Client: The target is a Streptomyces NADAR family protein, or possibly one domain of it: MEDVVYPSVAHAYWALSVTQPEVRSAIATAGTAAAAGELAAKTARREGWDHIRLAVMTSLLRAKYDQHPELAGILLATGNSTLVYDDLNSAFWGDNGGRGRNWTGRLLELVRSDIHMAQSVVPGL

The starting design is a 72-residue minibinder: MKNYYISYEDFEKFVEAFEKYLRSKGYKVESEEGRDENGNKYVTIEYDDDGDEVTIYADEKKTSVSLDWLFE

Computed backbone of the complex, before any changes:
Amino acid sequence: MEDVVYPSVAHAYWALSVTQPEVRSAIATAGTAAAAGELAAKTARREGWDHIRLAVMTSLLRAKYDQHPELAGILLATGNSTLVYDDLNSAFWGDNGGRGRNWTGRLLELVRSDIHMAQSVVPGL
Amino acid sequence: MKNYYISYEDFEKFVEAFEKYLRSKGYKVESEEGRDENGNKYVTIEYDDDGDEVTIYADEKKTSVSLDWLFE
Repeated sequence: MEDVVYPSVAHAYWALSVTQPEVRSAIATAGTAAAAGELAAKTARREGWDHIRLAVMTSLLRAKYDQHPELAGILLATGNSTLVYDDLNSAFWGDNGGRGRNWTGRLLELVRSDIHMAQSVVPGL
Repeated sequence: MKNYYISYEDFEKFVEAFEKYLRSKGYKVESEEGRDENGNKYVTIEYDDDGDEVTIYADEKKTSVSLDWLFE
């Protein structure tokens, strides 16, 4: 797992959610993010996953935007827009027609703010 | 085909940033500007040989952005 490059944040998220090495390898090589999630669904989540998944996703998104400055430019270009994730399968991560918690979008707004903060000087930080 | 909506204030910067990103990935990027039936500005960006395209609309009442490439 240490040397595995994940095709997407979703692949990494689902691979980290499980403990069996063979399942993690299968997730890492899935052809799509959806396939990664389907593979993860066939086994149990890591113990305590619900307690940490928000922090895990936050770390993954911060790493993505640190690694991809060109994407940071797009994220900044969204100005102060509300960012939504159109995921019909997760009310926690997705907006789900306005009824979901949209944590994916909320975390991207946080990362957008992190980038702005890094480009400025805020007293006491 | 994907449709994105962004405020009038951010429209031109967002389109420019999106095109720059696609070109940085090696895509051949071609853009067409227009206005819809209600007079709203849009840009359609074609960026691969399979006919994949994105349309970005200026719309003050919508600020949603699809996260498939921002997230993934």

Where do they meet?

Consultant: The binder's first helix lies against the target's helical Glu70, Leu71, Ile74, Ala77 and Thr78. Its C-terminal loop follows the target's Ser81 to Tyr85 loop and reaches Lys64, Tyr65 and a largely nonpolar patch around Met57 and Leu108. Every structure and binding effect here is computed, not measured.

Client: Each round changes the running best, beginning with D10F+F14A. In the binder's helix, Asp10 grazes target Ala77 through Ser81, and Phe14 rests on target Ile74, Ala77 and Thr78.

Consultant: The pair is predicted to be strongly deleterious, with no reliable pose. Losing Phe14's broad nonpolar face may be responsible, though the new bulk at 10 could contribute.

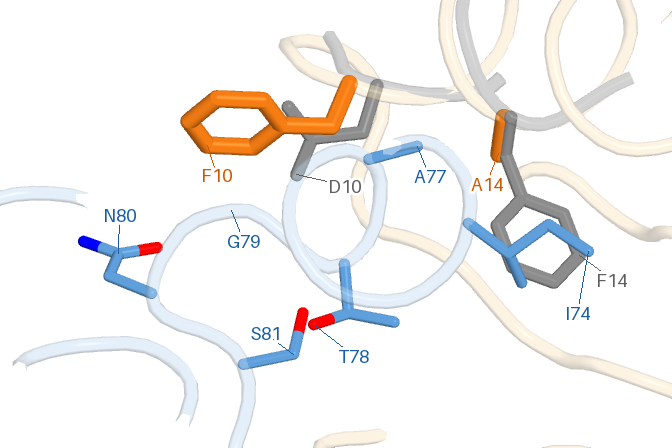
D10F+F14A by target Ile74 and Ala77 through Ser81, with old side chains gray, new ones orange and target residues blue. In every panel, a dashed line is a polar contact in that particular model; the description keeps to bonds found in a majority of the models.

Client: What about W69N+F71A, in the binder's loop? Trp69 brushes target Lys64 and Leu71, while Phe71 contacts target Val9, Ala10, Met57, Leu61, Tyr85 and Thr104.

Consultant: It underperforms badly in silico, and its placement is uncertain. Removing both rings probably leaves too little nonpolar surface to bury.

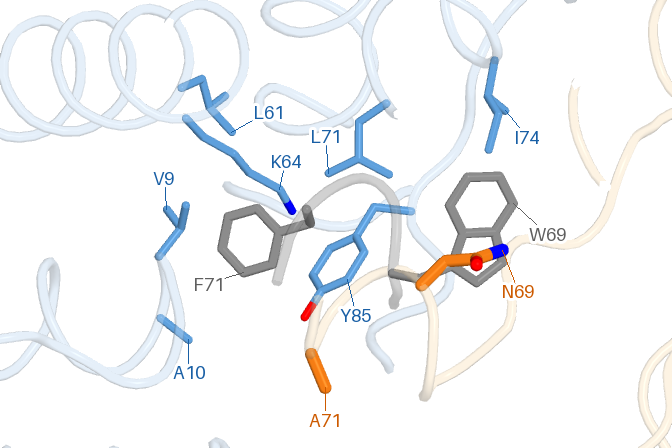
W69N+F71A superposed on the earlier pose, near target Val9, Lys64, Leu71 and Tyr85.

Client: And A17Y+F71Y? Helical Ala17 touches target Ile74, and Phe71 occupies that nonpolar patch.

Consultant: The calculation disfavors it. Tyr17 spreads over target Gly73, Ile74 and Ala77, but Tyr71 keeps only target Ala10, and binder Glu72 loses its backbone hydrogen bond to target Lys64. The added hydroxyl at 71 may suit the patch poorly.

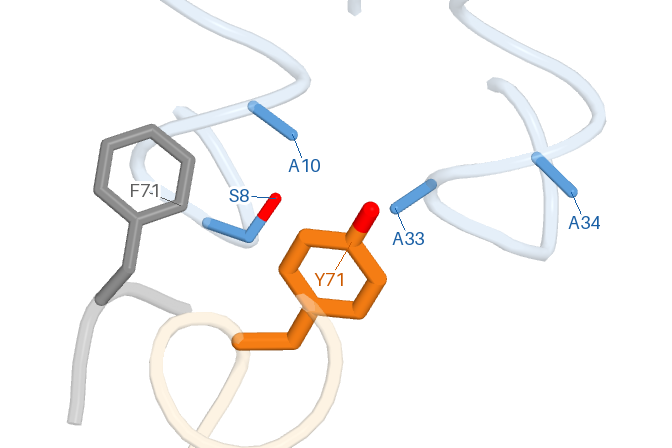
F71Y with the old binder superposed on the new pose, near target Ser8 and Ala10.

Client: How about D10N+W69F? Asp10 skims the target around Thr78, and Trp69 skims target Lys64 and Leu71.

Consultant: This is predicted to be beneficial and becomes the running best. Asn10 hydrogen-bonds to the target's Thr78 backbone and Ser81, plausibly because an amide can donate where a carboxylate cannot. The smaller Phe69 ring settles on target Leu71 and Ile74. Either could explain the gain, which comes although binder Thr63 leaves target Ser81 and Phe71 leaves target Leu61.

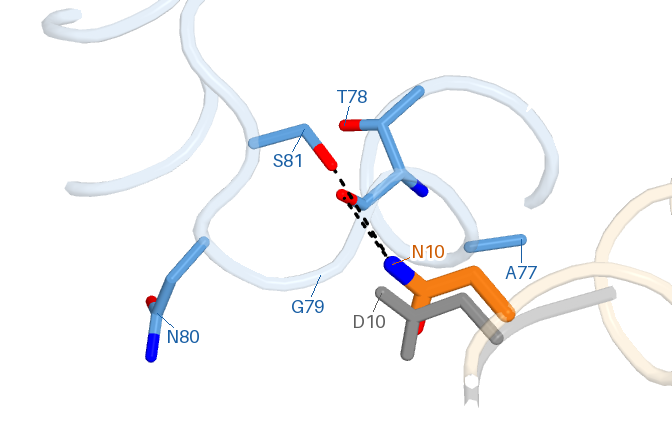
D10N beside target Thr78 and Ser81.

Client: With those carried forward, what of I6V+K13E? Ile6, on the first strand, meets target Thr78, and helical Lys13 grazes target Ala77.

Consultant: The prediction is neutral, so neither is kept. Val6 loses steady contact while Glu13 leans on target Ala77. These may be minor contacts, or they may offset each other.

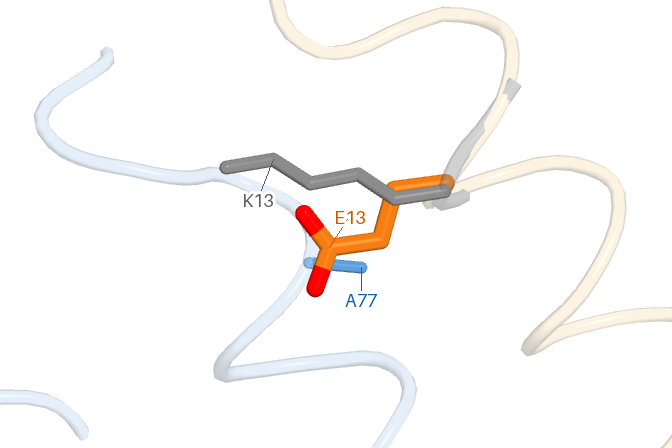
K13E beside target Ala77.

Client: Next is F18L+F69V. Helical Phe18 sits on target Ile74, and Phe69 on target Leu71 and Ile74.

Consultant: It is computed to be unfavorable. Both replacements only graze the target, although binder Phe71 regains target Leu61. The smaller side chains probably cover the nonpolar ridge at target Ile74 less well.

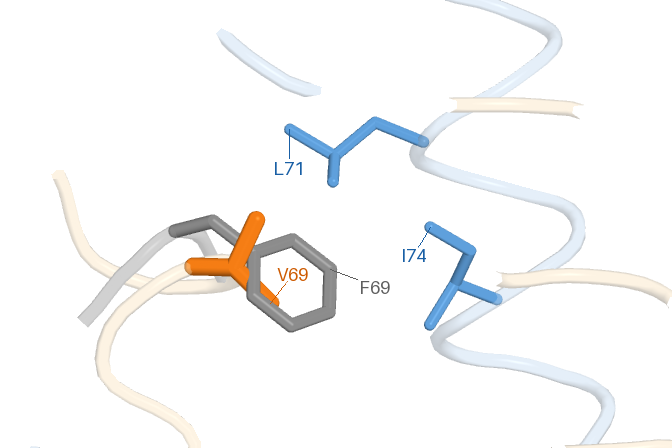
F69V beside target Leu71 and Ile74.

Client: What happens with F14Q+L70F? Phe14 covers target Ile74, Ala77 and Thr78. The loop's Leu70 touches target Ile74, and its backbone hydrogen-bonds to target Lys64 and Tyr65.

Consultant: The calculation heavily disfavors it and finds no dependable pose. Replacing Phe14 is the suspect, as in the opening round, but Phe70 cannot be cleared.

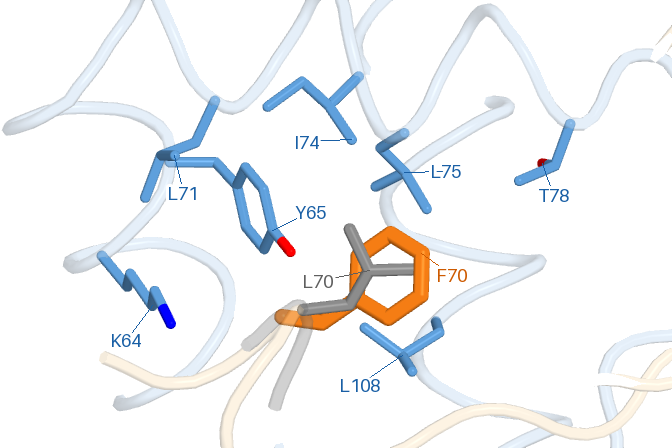
L70F among target Lys64, Tyr65, Ile74 and Leu75.

Client: And S24T+F71E? Helical Ser24 brushes target Glu70, while Phe71 lies against target Val9, Ala10, Met57, Tyr85 and Thr104.

Consultant: They are predicted to be neutral and are not adopted. Thr24 presses on target Glu70, binder Ser64 gains target Thr82, and Glu71 merely skims target Ser8 and Lys64. Phe71 thus appears replaceable, a tolerance its many contacts do not explain.

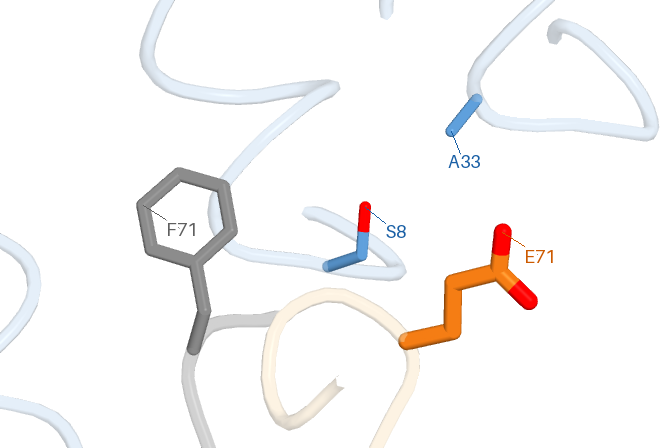
F71E with the old binder superposed on the new pose, near target Ser8 and Ala33.

Client: What about K20H+Y21R in the helix? Lys20 has no lasting contact, and Tyr21 lies across target Glu70, Leu71 and Ile74.

Consultant: This underperforms in silico. His20 stays unengaged. Arg21 keeps those neighbors and adds a salt bridge to target Glu70, but binder Phe14 loses target Ile74. The charge pair may not repay disturbed packing along the helix.

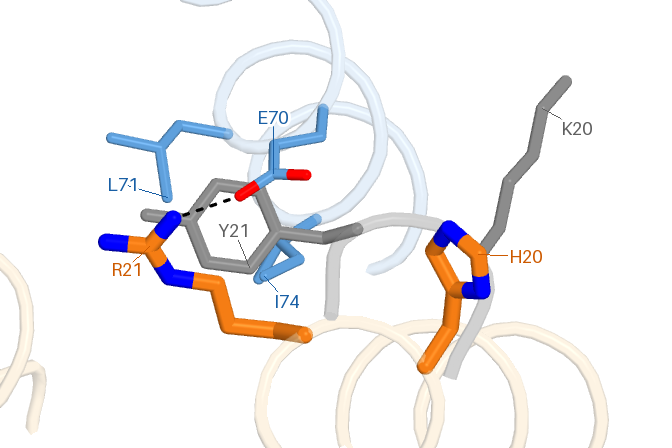
K20H+Y21R near target Glu70, Leu71 and Ile74.

Client: Then N10R+V65Q? Asn10 hydrogen-bonds to target Thr78 and Ser81, and the loop's Val65 rests on target Leu83.

Consultant: The predicted effect is deleterious. Arg10 lies on target Thr78 and Gly79 and bonds to Asn80 instead, while Gln65 just brushes target Thr82 and Val84. Losing either the amide's bonds or the nonpolar contact could account for it.

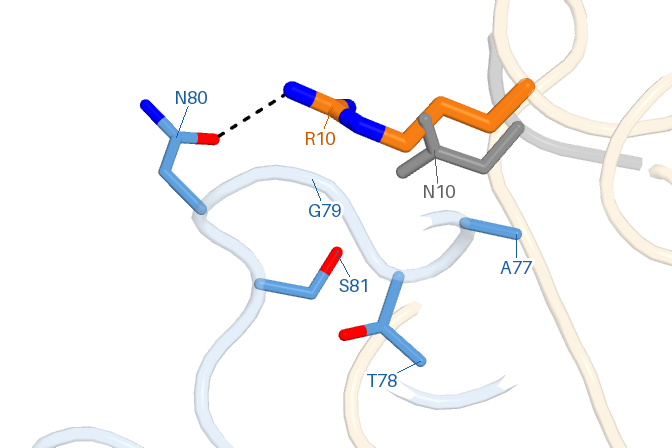
N10R beside target Thr78, Gly79 and Asn80.

Client: How does I6N+N10S fare? Both original residues meet target Thr78, and Asn10 also bonds to target Ser81.

Consultant: It is computed to be highly unfavorable, with no trustworthy pose. Serine may be too short for those bonds. Valine's tolerance at 6 suggests that contact is dispensable, but polar asparagine might unsettle the binder's own core.

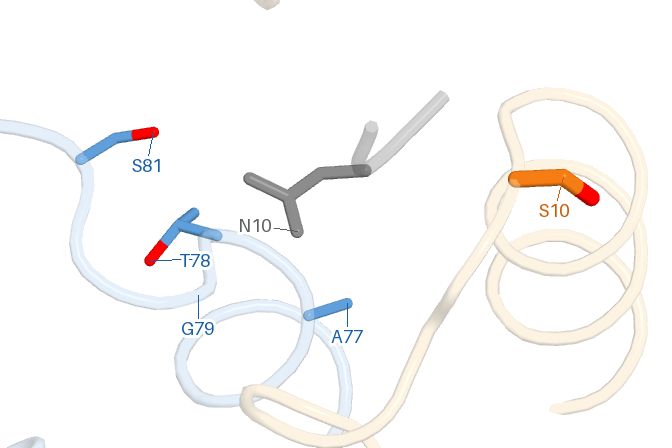
N10S superposed on the earlier pose, beside target Thr78 and Ser81.

Client: And F18L+Y21F? Both rings touch target Ile74, with Tyr21 extending to target Glu70 and Leu71.

Consultant: The pair is disfavored by the calculation. Phe21 keeps the same partners, whereas Leu18 again nearly loses target Ile74. That points toward position 18, though the missing hydroxyl may matter too.

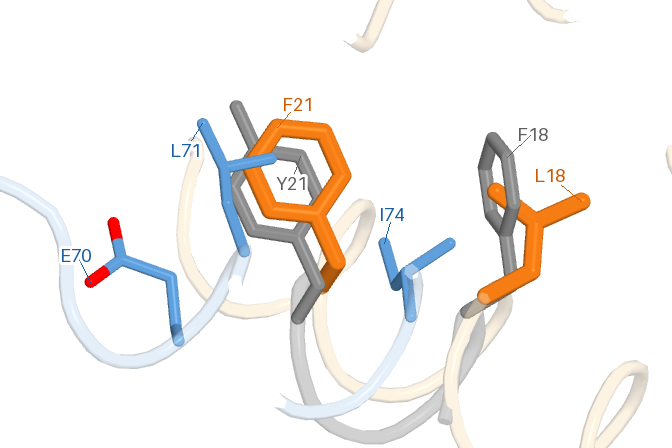
F18L+Y21F beside target Glu70, Leu71 and Ile74.

Client: What of V65T+F71Y? Val65 sits on target Leu83, and Phe71 in the patch around target Met57.

Consultant: It underperforms the running best in silico. Thr65 only grazes target Val84, and Tyr71 retains just target Tyr85 and Thr104. Since position 71 can tolerate lost contacts, polarity at 65 is a plausible cause, although both Tyr71 variants fall behind.

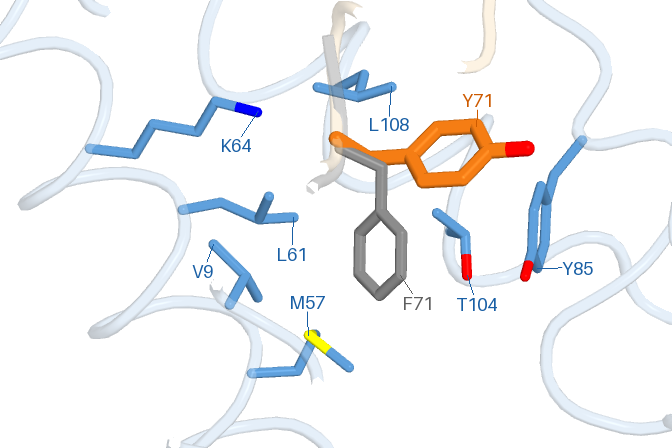
F71Y among target Val9, Met57, Tyr85 and Thr104.

Client: Next comes L67M+F71V. The loop's Leu67 now touches target Tyr85, which Phe71 shares along with target Val9, Ala10, Met57 and Thr104.

Consultant: The computed effect is negligible, and the running best stands. Met67 reaches target Met57 as well as Tyr85, while Val71 lies on target Ser8 and Val9. Flexible methionine may fill some of the vacated space.

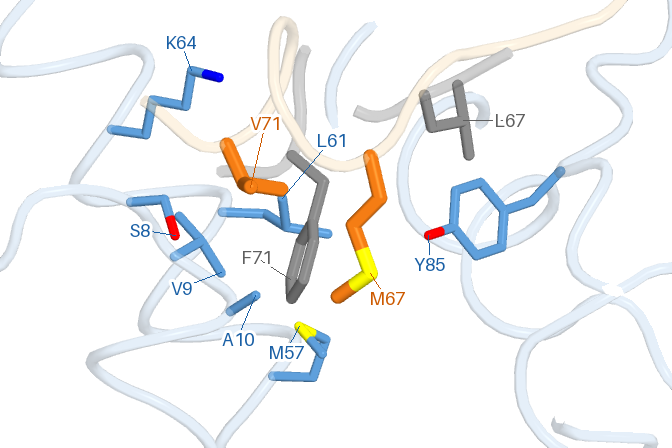
L67M+F71V with the old binder superposed on the new pose, near target Ser8, Val9, Met57 and Tyr85.

Client: And F18Y+T63N? Phe18 contacts target Ile74, and the loop's Thr63 pairs backbone to backbone with target Thr82.

Consultant: Predicted to be neutral, these are left behind. Tyr18 stays on target Ile74, suggesting that either ring serves. Asn63 keeps the pairing and adds a hydrogen bond to target Ser81, which may gain little over bonding to water.

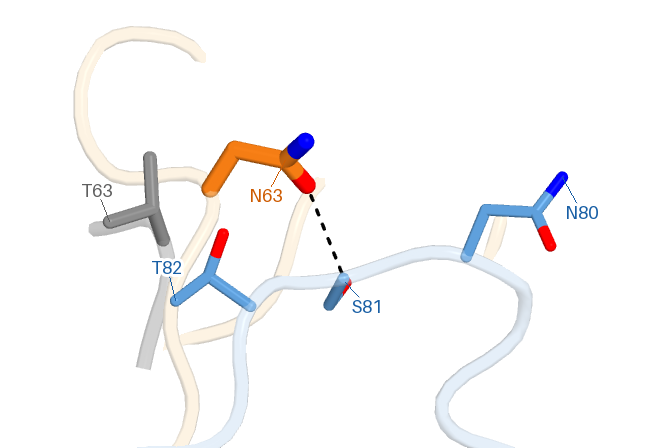
T63N beside target Asn80, Ser81 and Thr82.

Client: What about I6L+F69N? Ile6 meets target Thr78, and Phe69 covers target Leu71 and Ile74.

Consultant: The calculation strongly disfavors it, leaving the pose unresolved. Both Asn69 variants behave this way, so a small polar residue probably suits this nonpolar spot poorly, though neither isolates it.

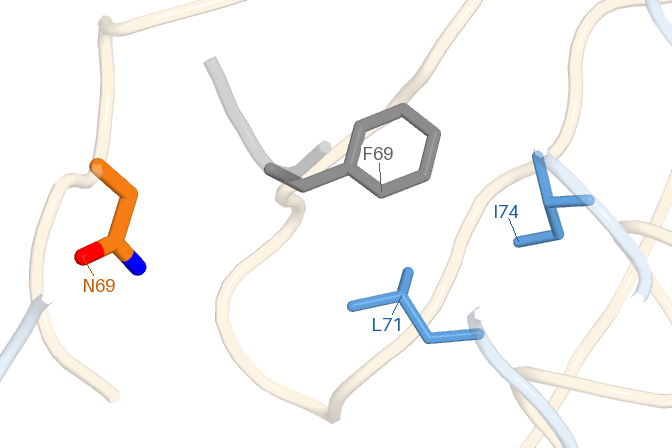
F69N superposed on the earlier pose, beside target Leu71 and Ile74.

Client: How about L70W+E72D? Leu70 touches target Ile74 and bonds through its backbone to target Lys64 and Tyr65. The terminal Glu72's backbone bonds to target Val9 and Lys64.

Consultant: This outperforms in silico and becomes the running best. Trp70 gives up those backbone bonds but spans target Tyr65, Ile74, Leu75 and Leu108. Asp72 keeps only the Lys64 bond, and binder Ser64 gains target Thr82. Greater nonpolar burial may help, though Asp72 could share the credit.

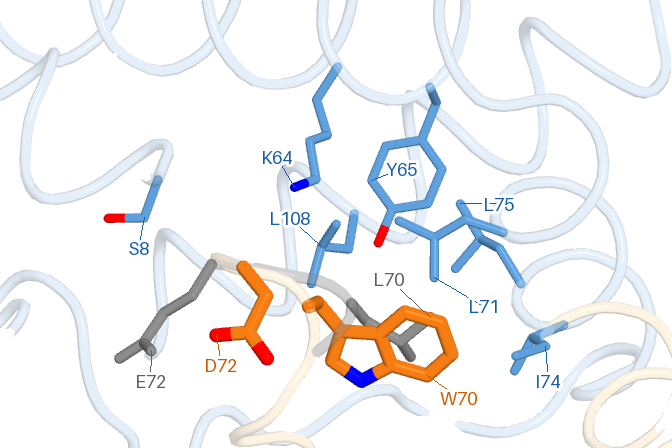
L70W+E72D near target Lys64, Tyr65, Ile74, Leu75 and Leu108.

Client: Building on that, what of E9K+W70P? Helical Glu9 has no steady contact, and Trp70 lies on target Tyr65, Ile74, Leu75 and Leu108.

Consultant: It is computed to be favorable, so both are kept. The pose shifts, with Pro70 on target Leu71 and Ile74 and Lys9 still unengaged. Binder Asn10 and Thr63 gain packing on target Thr78, and binder Lys62 forms a salt bridge with target Asp86. Binder Ser64 and Val65 release target Thr82, and Phe69 leaves target Leu71. Proline may stiffen the loop in a better-fitting arrangement, but a charge effect from Lys9 remains possible.

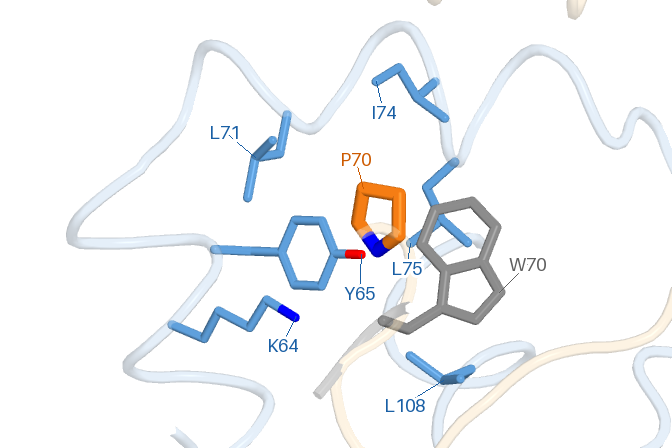
W70P among target Tyr65, Leu71, Ile74 and Leu75.

Client: Which design is best overall?

Consultant: That one, carrying E9K+D10N+W69F+L70P+E72D. It far outperforms the start in silico, with a confidently modelled interface: MKNYYISYKNFEKFVEAFEKYLRSKGYKVESEEGRDENGNKYVTIEYDDDGDEVTIYADEKKTSVSLDFPFD

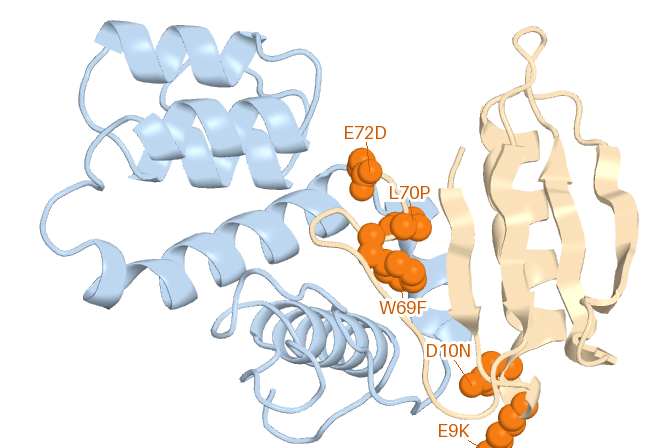
The final complex, with the target pale blue, the binder pale orange and side chains that differ from the start as orange spheres.

Client: So what does this target want from a binder?

Consultant: The predictions favor nonpolar cover for target Ile74 and its neighbors, from rings at binder positions 14, 18 and 21, alongside Ala17. They favor Asn10 for hydrogen bonds to target Thr78 and Ser81.

In the binder's loop, they favor a nonpolar Val65, which lies on target Leu83, Tyr85 and Leu108 and pairs its backbone with target Val84, as Thr63 does. Phe69 ends up on target Leu75 and Leu108, its backbone bonded to target Lys64 and Tyr65, with Pro70 covering target Leu71 and Ile74. Binder Leu67 meets target Ala10 and Met57, and Asp68 bonds to target Ser8 through Ala10, while Phe71 no longer features. At the edges, binder Lys25 and Lys62 pair with target Glu70 and Asp86.

The calculations argue against replacing Phe14, leucine at 18, arginine at 21, polar residues at 65, small residues at 69, tyrosine at 71, and arginine or serine at 10. Because the changes come in pairs, each single-residue preference remains an inference.